# Shaping a nanobody against a tRNA ligase B5 domain

How does a binder grip a surface built from loops and stretches of helix, where exposed backbone and small polar groups lie among aromatic, aliphatic and charged side chains? Polar groups that give up water need new partners, while nonpolar groups need a matching shape. The target posing this problem is the B5 domain of the chloroplastic phenylalanine–tRNA ligase beta subunit from Phaeodactylum tricornutum.

Target sequence: KVLKPIVLNYKTIVEILGPIKKRTNEHLIYISPETVTDYLKRLNFKFLFDSSTLNWEVTIPSIRSDDITREIDLIEEVGRLHGFNNFLT

Starting nanobody (VHH, 120 residues): QVQLVESGGGLVQAGGSLRLSCAASGFTDRIIMMNWFRRAPGKEREFVAAITVAGGVTFYTDSVQGRFTISRDHAKNTVSLQMNSLRPEDTAVYYCAAQVRAPGVAILYWGQGTRVTVSA

All structures and binding effects here are computed, and would need experiments to confirm them. Residues are numbered sequentially along each chain, without an antibody numbering scheme.

At the start, the binder's CDR2 loop meets target S52 to L54, and CDR3 runs along target H27 to Y30. Binder I32 in CDR1 rests against target Y10, P33 and L54, while binder M33, F47 and F59 gather around target K11. Each variant is made from, and compared with, the best design so far, called the parent.

## 1. What does A106→V do in CDR3?

Binder A106 makes a backbone-to-backbone hydrogen bond with target Y30. With valine here, the variant comes out ahead in the prediction and becomes the parent.

V106 keeps the bond and adds contact with target S32, although binder M33 loses touch with target K11, and binder A54 with target S52. A β-branched side chain, which forks close to the main chain, may suit the extended shape needed for backbone pairing.

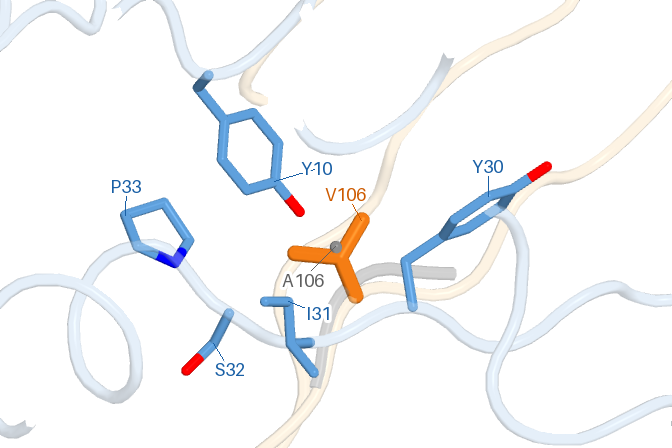
A106→V beside target Y10, Y30 and S32, with the old side chain gray, the new one orange and target residues blue. In every panel, a dashed line is a polar contact in that particular model; the description keeps to bonds found in a majority of the models.

## 2. How does T52→S affect CDR2?

Binder T52 hydrogen-bonds to the backbone of target S52 and leans against target T53. Serine is strongly disfavored by the calculation, so threonine stays.

The variant has no reliable modelled placement, so its contacts cannot be read. Serine keeps the hydroxyl but lacks the methyl group, which may both fill space and orient the hydrogen bond.

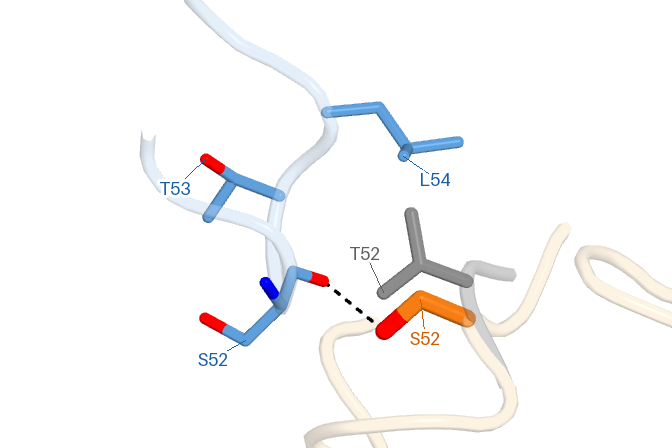
T52→S with target S52, T53 and L54.

## 3. What follows from L108→Y?

In CDR3, binder L108 pairs its backbone with target L28 and lies against both L28 and Y30. The modelled interface deteriorates with tyrosine, and the change is dropped.

Y108 retains the backbone bond and the Y30 contact but no longer nestles against L28. A large, rigid ring may fit this spot less comfortably.

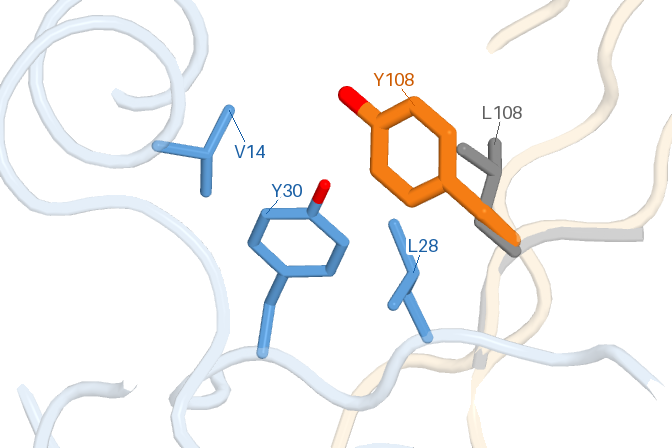
L108→Y near target V14, L28 and Y30.

## 4. What happens with G55→L?

Binder G55 in CDR2 shares a backbone hydrogen bond with target S52. The leucine variant falls far behind in the prediction and is set aside.

No dependable bound arrangement emerges, so contacts cannot explain the result. This parent's loop may have trouble accommodating a branched, wholly nonpolar side chain beside polar target groups.

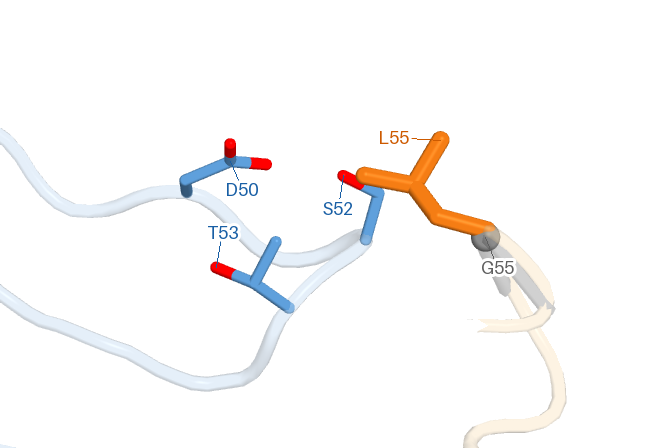
G55→L laid onto the earlier design's pose, near target D50, S52 and T53.

## 5. How does V105→L fare?

Binder V105 in CDR3 sits against target I29. The calculation disfavors leucine, and the parent keeps valine.

L105 still touches I29, so the contacts leave the difference unexplained. Moving the branch point outward could alter the fit or the loop's preferred shape.

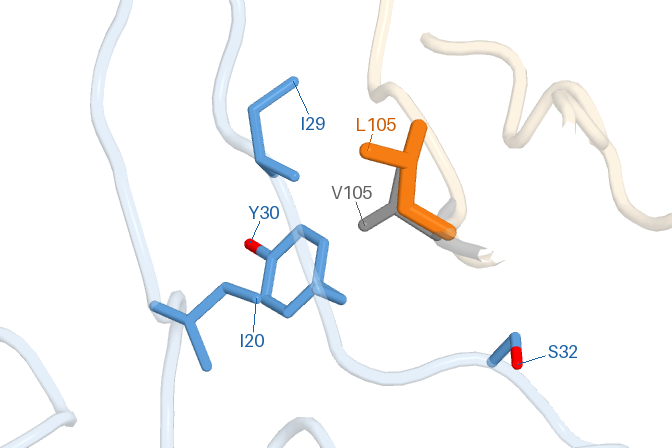
V105→L with target I20, I29, Y30 and S32.

## 6. What is the effect of Y109→L?

Binder Y109, at the end of CDR3, contacts target H27. This variant comes out behind in the prediction and is not kept.

Leucine reaches H27 too. A flat aromatic ring plausibly makes a better partner for histidine than an aliphatic branch does, although the tyrosine hydroxyl could also matter.

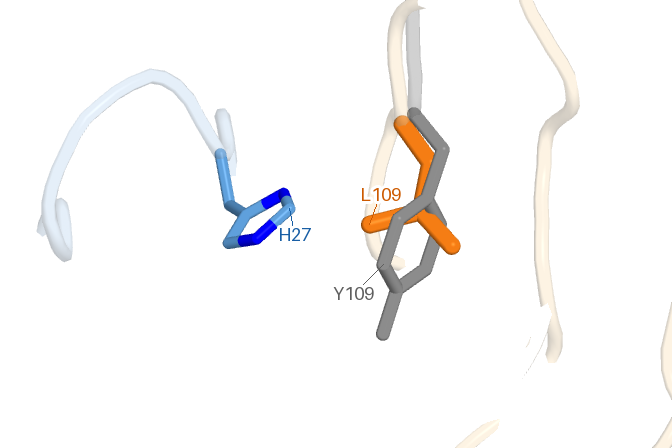
Y109→L beside target H27.

## 7. What do G56→D and Q99→F do together?

Binder G56 in CDR2 has no persistent target contact, and binder Q99 in CDR3 only grazes target V14. The modelled interface improves, and both changes enter the parent.

D56 likewise finds no lasting partner, whereas F99 settles against target V14 and Y30. Covering this nonpolar patch with a ring is a plausible source of the gain, but neither change is tested alone, so the credit belongs to the pair.

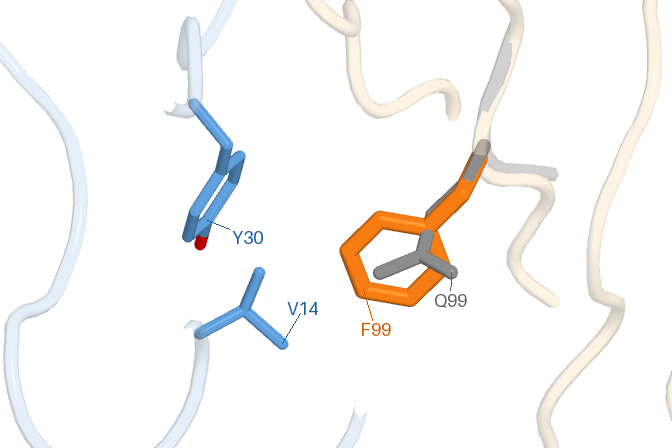
Q99→F with target V14 and Y30.

## 8. How does CDR2 respond to A54→P?

Binder A54 only brushes target S51 and S52. Proline is favored by the calculation and is carried forward.

P54 makes fuller contact with target S52, and binder F59 gains contact with target N9. Proline restricts backbone rotation, so it may hold CDR2 in a shape that matches the target.

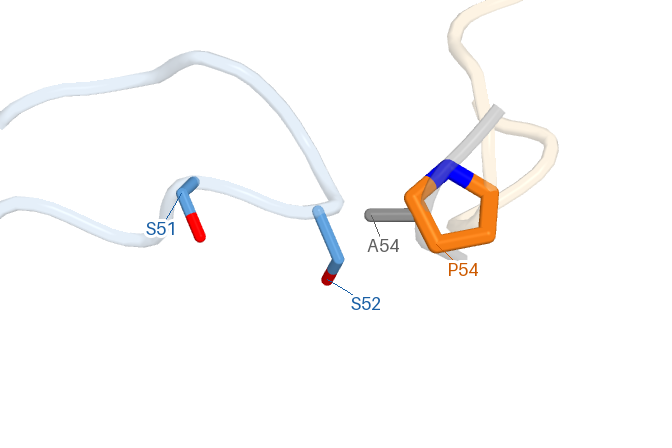
A54→P next to target S51 and S52.

## 9. What comes of pairing F59→Y with R101→T?

Binder F59 in CDR2 touches target N9 and K11, while binder R101 in CDR3 forms a salt bridge with target E34. The pair comes out behind in the prediction, and neither is adopted.

Y59 keeps K11 but loses N9, and T101 has no stable target contact. The added hydroxyl may disturb the ring's seating, but this variant cannot separate that from the effect of replacing arginine.

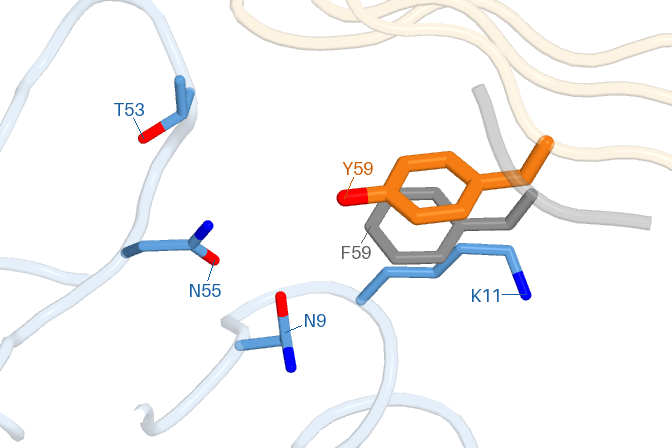
F59→Y among target N9, K11, T53 and N55.

## 10. Where do R101→S and L108→A lead?

Binder R101 pairs with the charge of target E34, and binder L108 contacts target L28 and Y30. The prediction is about level with the parent, which stays.

The salt bridge disappears, and A108 keeps only the backbone bond to L28 and the contact with Y30. Elsewhere, binder M33 meets target Y10 and binder I107 meets target I29. Either the lost contacts contribute little or the new ones compensate. Since tyrosine at 108 also gives up close contact with L28, its setback may owe more to bulk than to that loss.

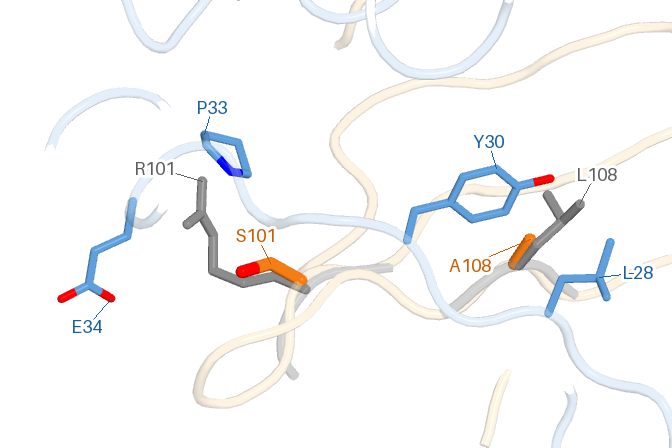
L108→A and R101→S with target L28, Y30, P33 and E34.

## 11. What does G55→N bring?

Binder G55, now following a proline, still bonds through its backbone to target S52. With asparagine the modelled interface deteriorates, so glycine remains.

N55 preserves that bond and adds another hydrogen bond and close contact with target S52. However, binder T52 loses its bond to the same residue's backbone. The new interactions may come at the cost of a less suitable loop arrangement.

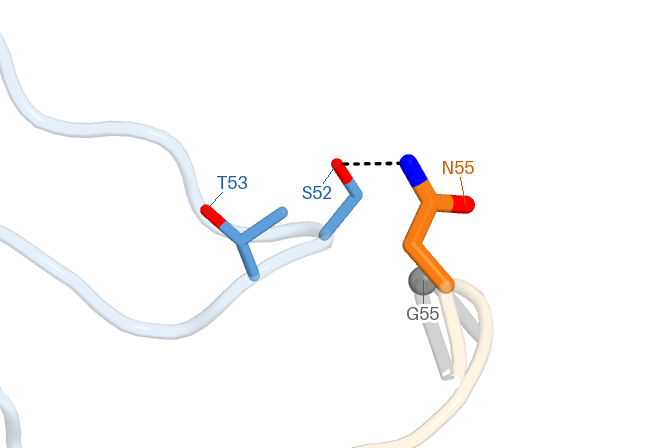
G55→N beside target S52 and T53.

## 12. How does V106→T compare?

Binder V106 pairs its backbone with target Y30. The calculation has no clear preference, and valine is retained.

T106 keeps the pairing, touches target Y10 and Y30, and hydrogen-bonds to Y10. The new bond may only repay the cost of taking the hydroxyl out of water. Both residues are β-branched, which fits the idea that shape matters here.

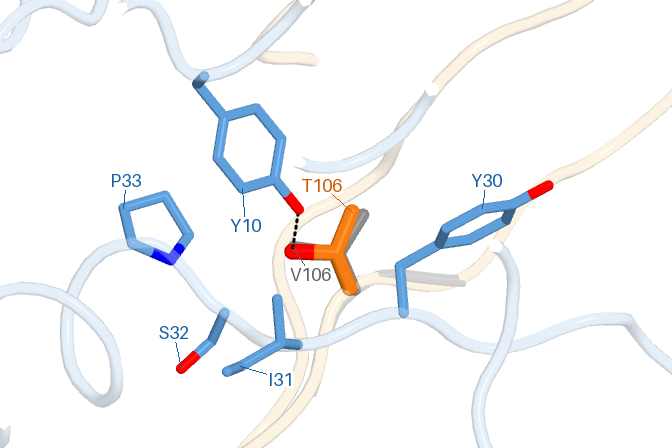
V106→T near target Y10, Y30 and S32.

## 13. What results from I107→V?

Binder I107 in CDR3 rests against target H27. The modelled interface is essentially unchanged, and the parent stands.

Valine maintains the H27 contact, suggesting that isoleucine's extra carbon adds little.

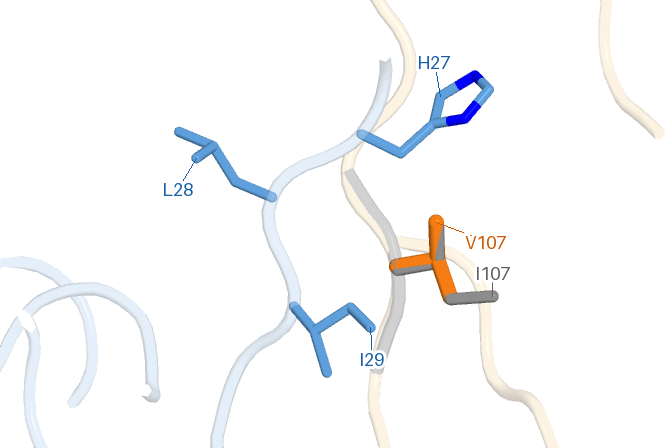
I107→V with target H27, L28 and I29.

## 14. How does G55→K play out?

Binder G55 meets target S52 through a main-chain hydrogen bond. Lysine comes out roughly even in the prediction and is not taken forward.

K55 keeps the bond and lies along target S52 and T53. Binder T52 loses its hydrogen bond, and binder I32 loses target P33. Because asparagine also breaks the T52 bond, that loss alone cannot explain its poorer result. Nor is glycine strictly required: lysine's flexible chain may make compensating contacts while leaving its charge in water.

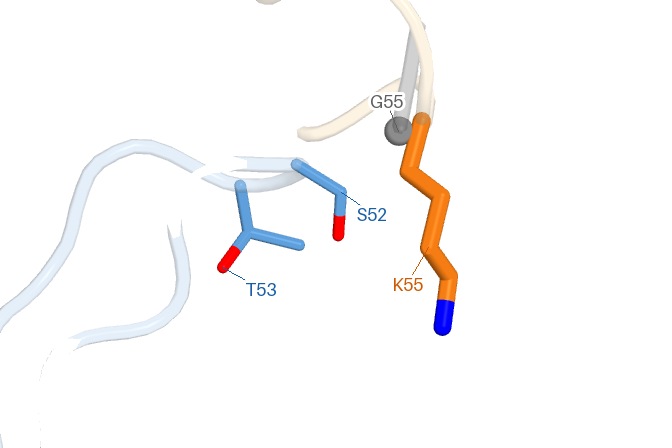
G55→K beside target S52 and T53.

## 15. What does R101→G do?

Binder R101 makes the salt bridge to target E34. Glycine is neither favored nor disfavored by the calculation, and arginine stays.

G101 has no lasting contact with the target. The bridge seems to add little, perhaps because water solvates the separated charges about as well.

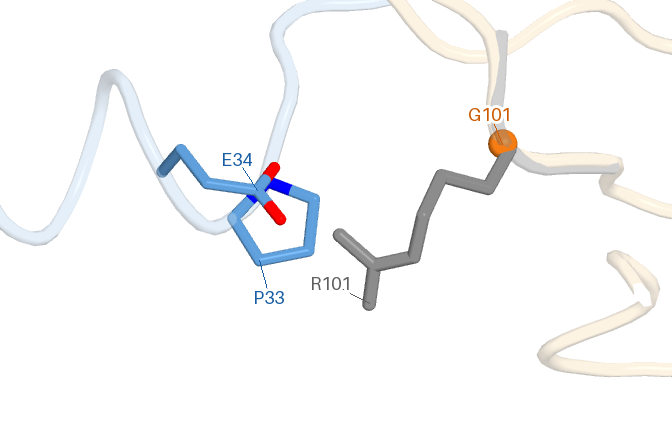
R101→G near target P33 and E34.

## 16. What is the outcome of V57→T?

Binder V57 in CDR2 lies against target T53. The variant roughly ties with the parent in the prediction and does not replace it.

Threonine, similar in shape but more polar, makes only glancing contact with T53. Snug nonpolar contact here appears to matter little.

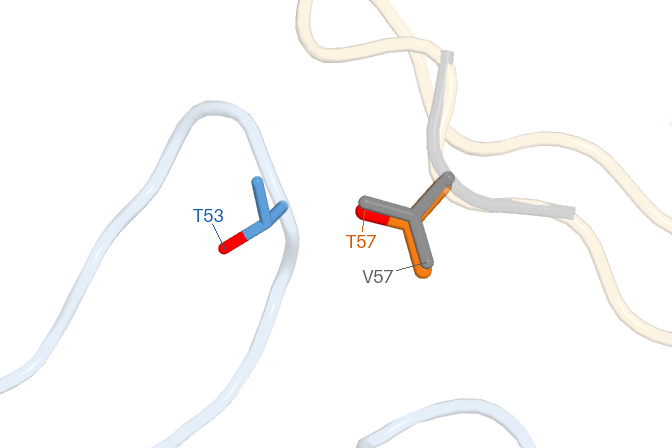
V57→T next to target T53.

## 17. How does V57→A affect the interface?

This change trims two methyl groups from binder V57, the neighbor of target T53. The modelled interface holds about steady, and the parent is kept.

Alanine still reaches T53, and binder M33 gains contact with target Y10. A small side chain is apparently enough here.

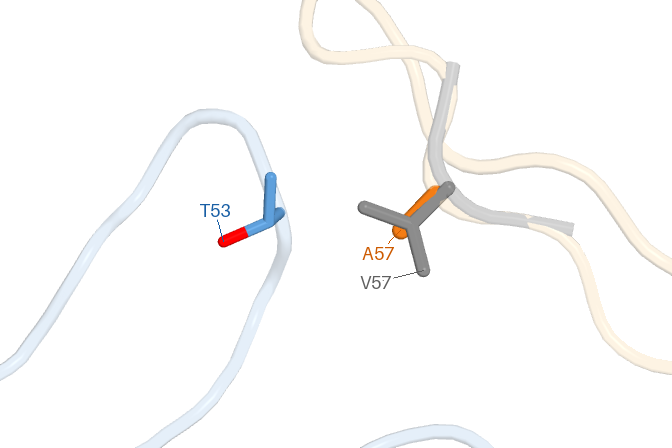
V57→A next to target T53.

## 18. What does R101→S do by itself?

Serine replaces binder R101, the partner of target E34, with binder L108 left intact. The prediction barely moves, so the parent remains.

S101 has no regular target partner, while binder I107 picks up target I29. As with glycine, the salt bridge looks dispensable. This casts suspicion on F59→Y in variant 9, although threonine at 101 is never tested alone.

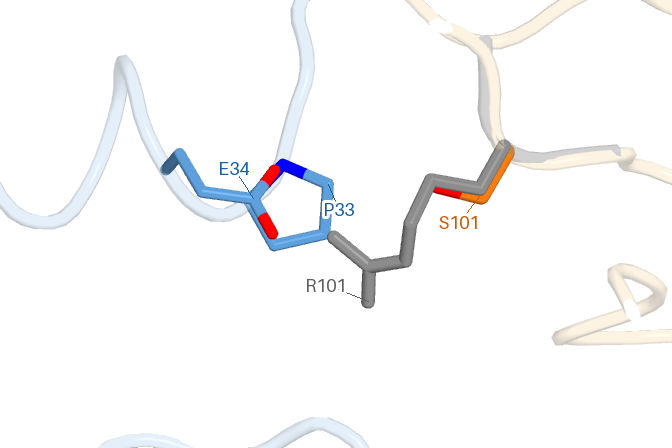
R101→S near target P33 and E34.

## The resulting design

The best design is variant 8, which carries A54→P, G56→D, Q99→F and A106→V. It comes out far ahead of the starting nanobody in the prediction, and its interface is modelled with confidence.

Final sequence: QVQLVESGGGLVQAGGSLRLSCAASGFTDRIIMMNWFRRAPGKEREFVAAITVPGDVTFYTDSVQGRFTISRDHAKNTVSLQMNSLRPEDTAVYYCAAFVRAPGVVILYWGQGTRVTVSA

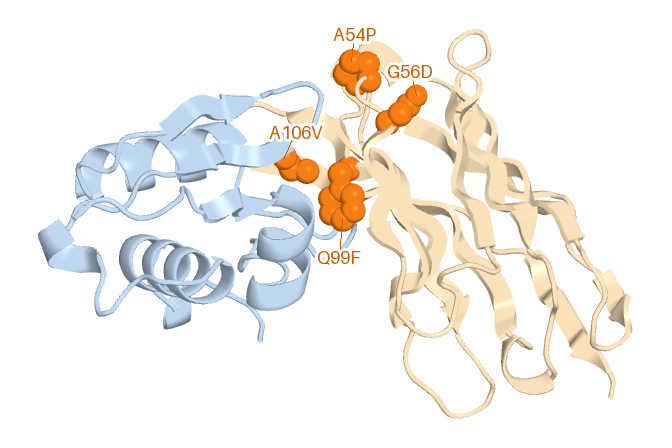
The whole final complex, with the target pale blue, the binder pale orange and side chains that differ from the start as orange spheres.

## What this target wants from a binder

The predictions favor backbone pairing with two target loops, supported by well-fitted side chains. In CDR3, binder positions 106 and 108 pair with target Y30 and L28. The preferred residues are β-branched valine or threonine at 106, valine at 105 against target I29, and tyrosine at 109 against target H27. Binder F99, covering target V14 and Y30, is favored in combination with D56.

In CDR2, the calculation favors threonine at 52, proline at 54 and a backbone bond from 55, all meeting target S52. Glycine serves at 55, and lysine does about as well. Binder F59 beside target N9 and K11 is best left as phenylalanine on the limited evidence. Binder I32, M33 and F47 also line the interface, but no alternatives are tested.

The changes to avoid, by these predictions, are serine at binder position 52, leucine or asparagine at 55, leucine at 105 or 109, and tyrosine at 108. Positions 57, 101 and 107 tolerate the substitutions tried. Neither extra hydrogen bonds nor the salt bridge to target E34 brings a clear gain in predicted binding, which suggests that shape and loop geometry count for more at this site.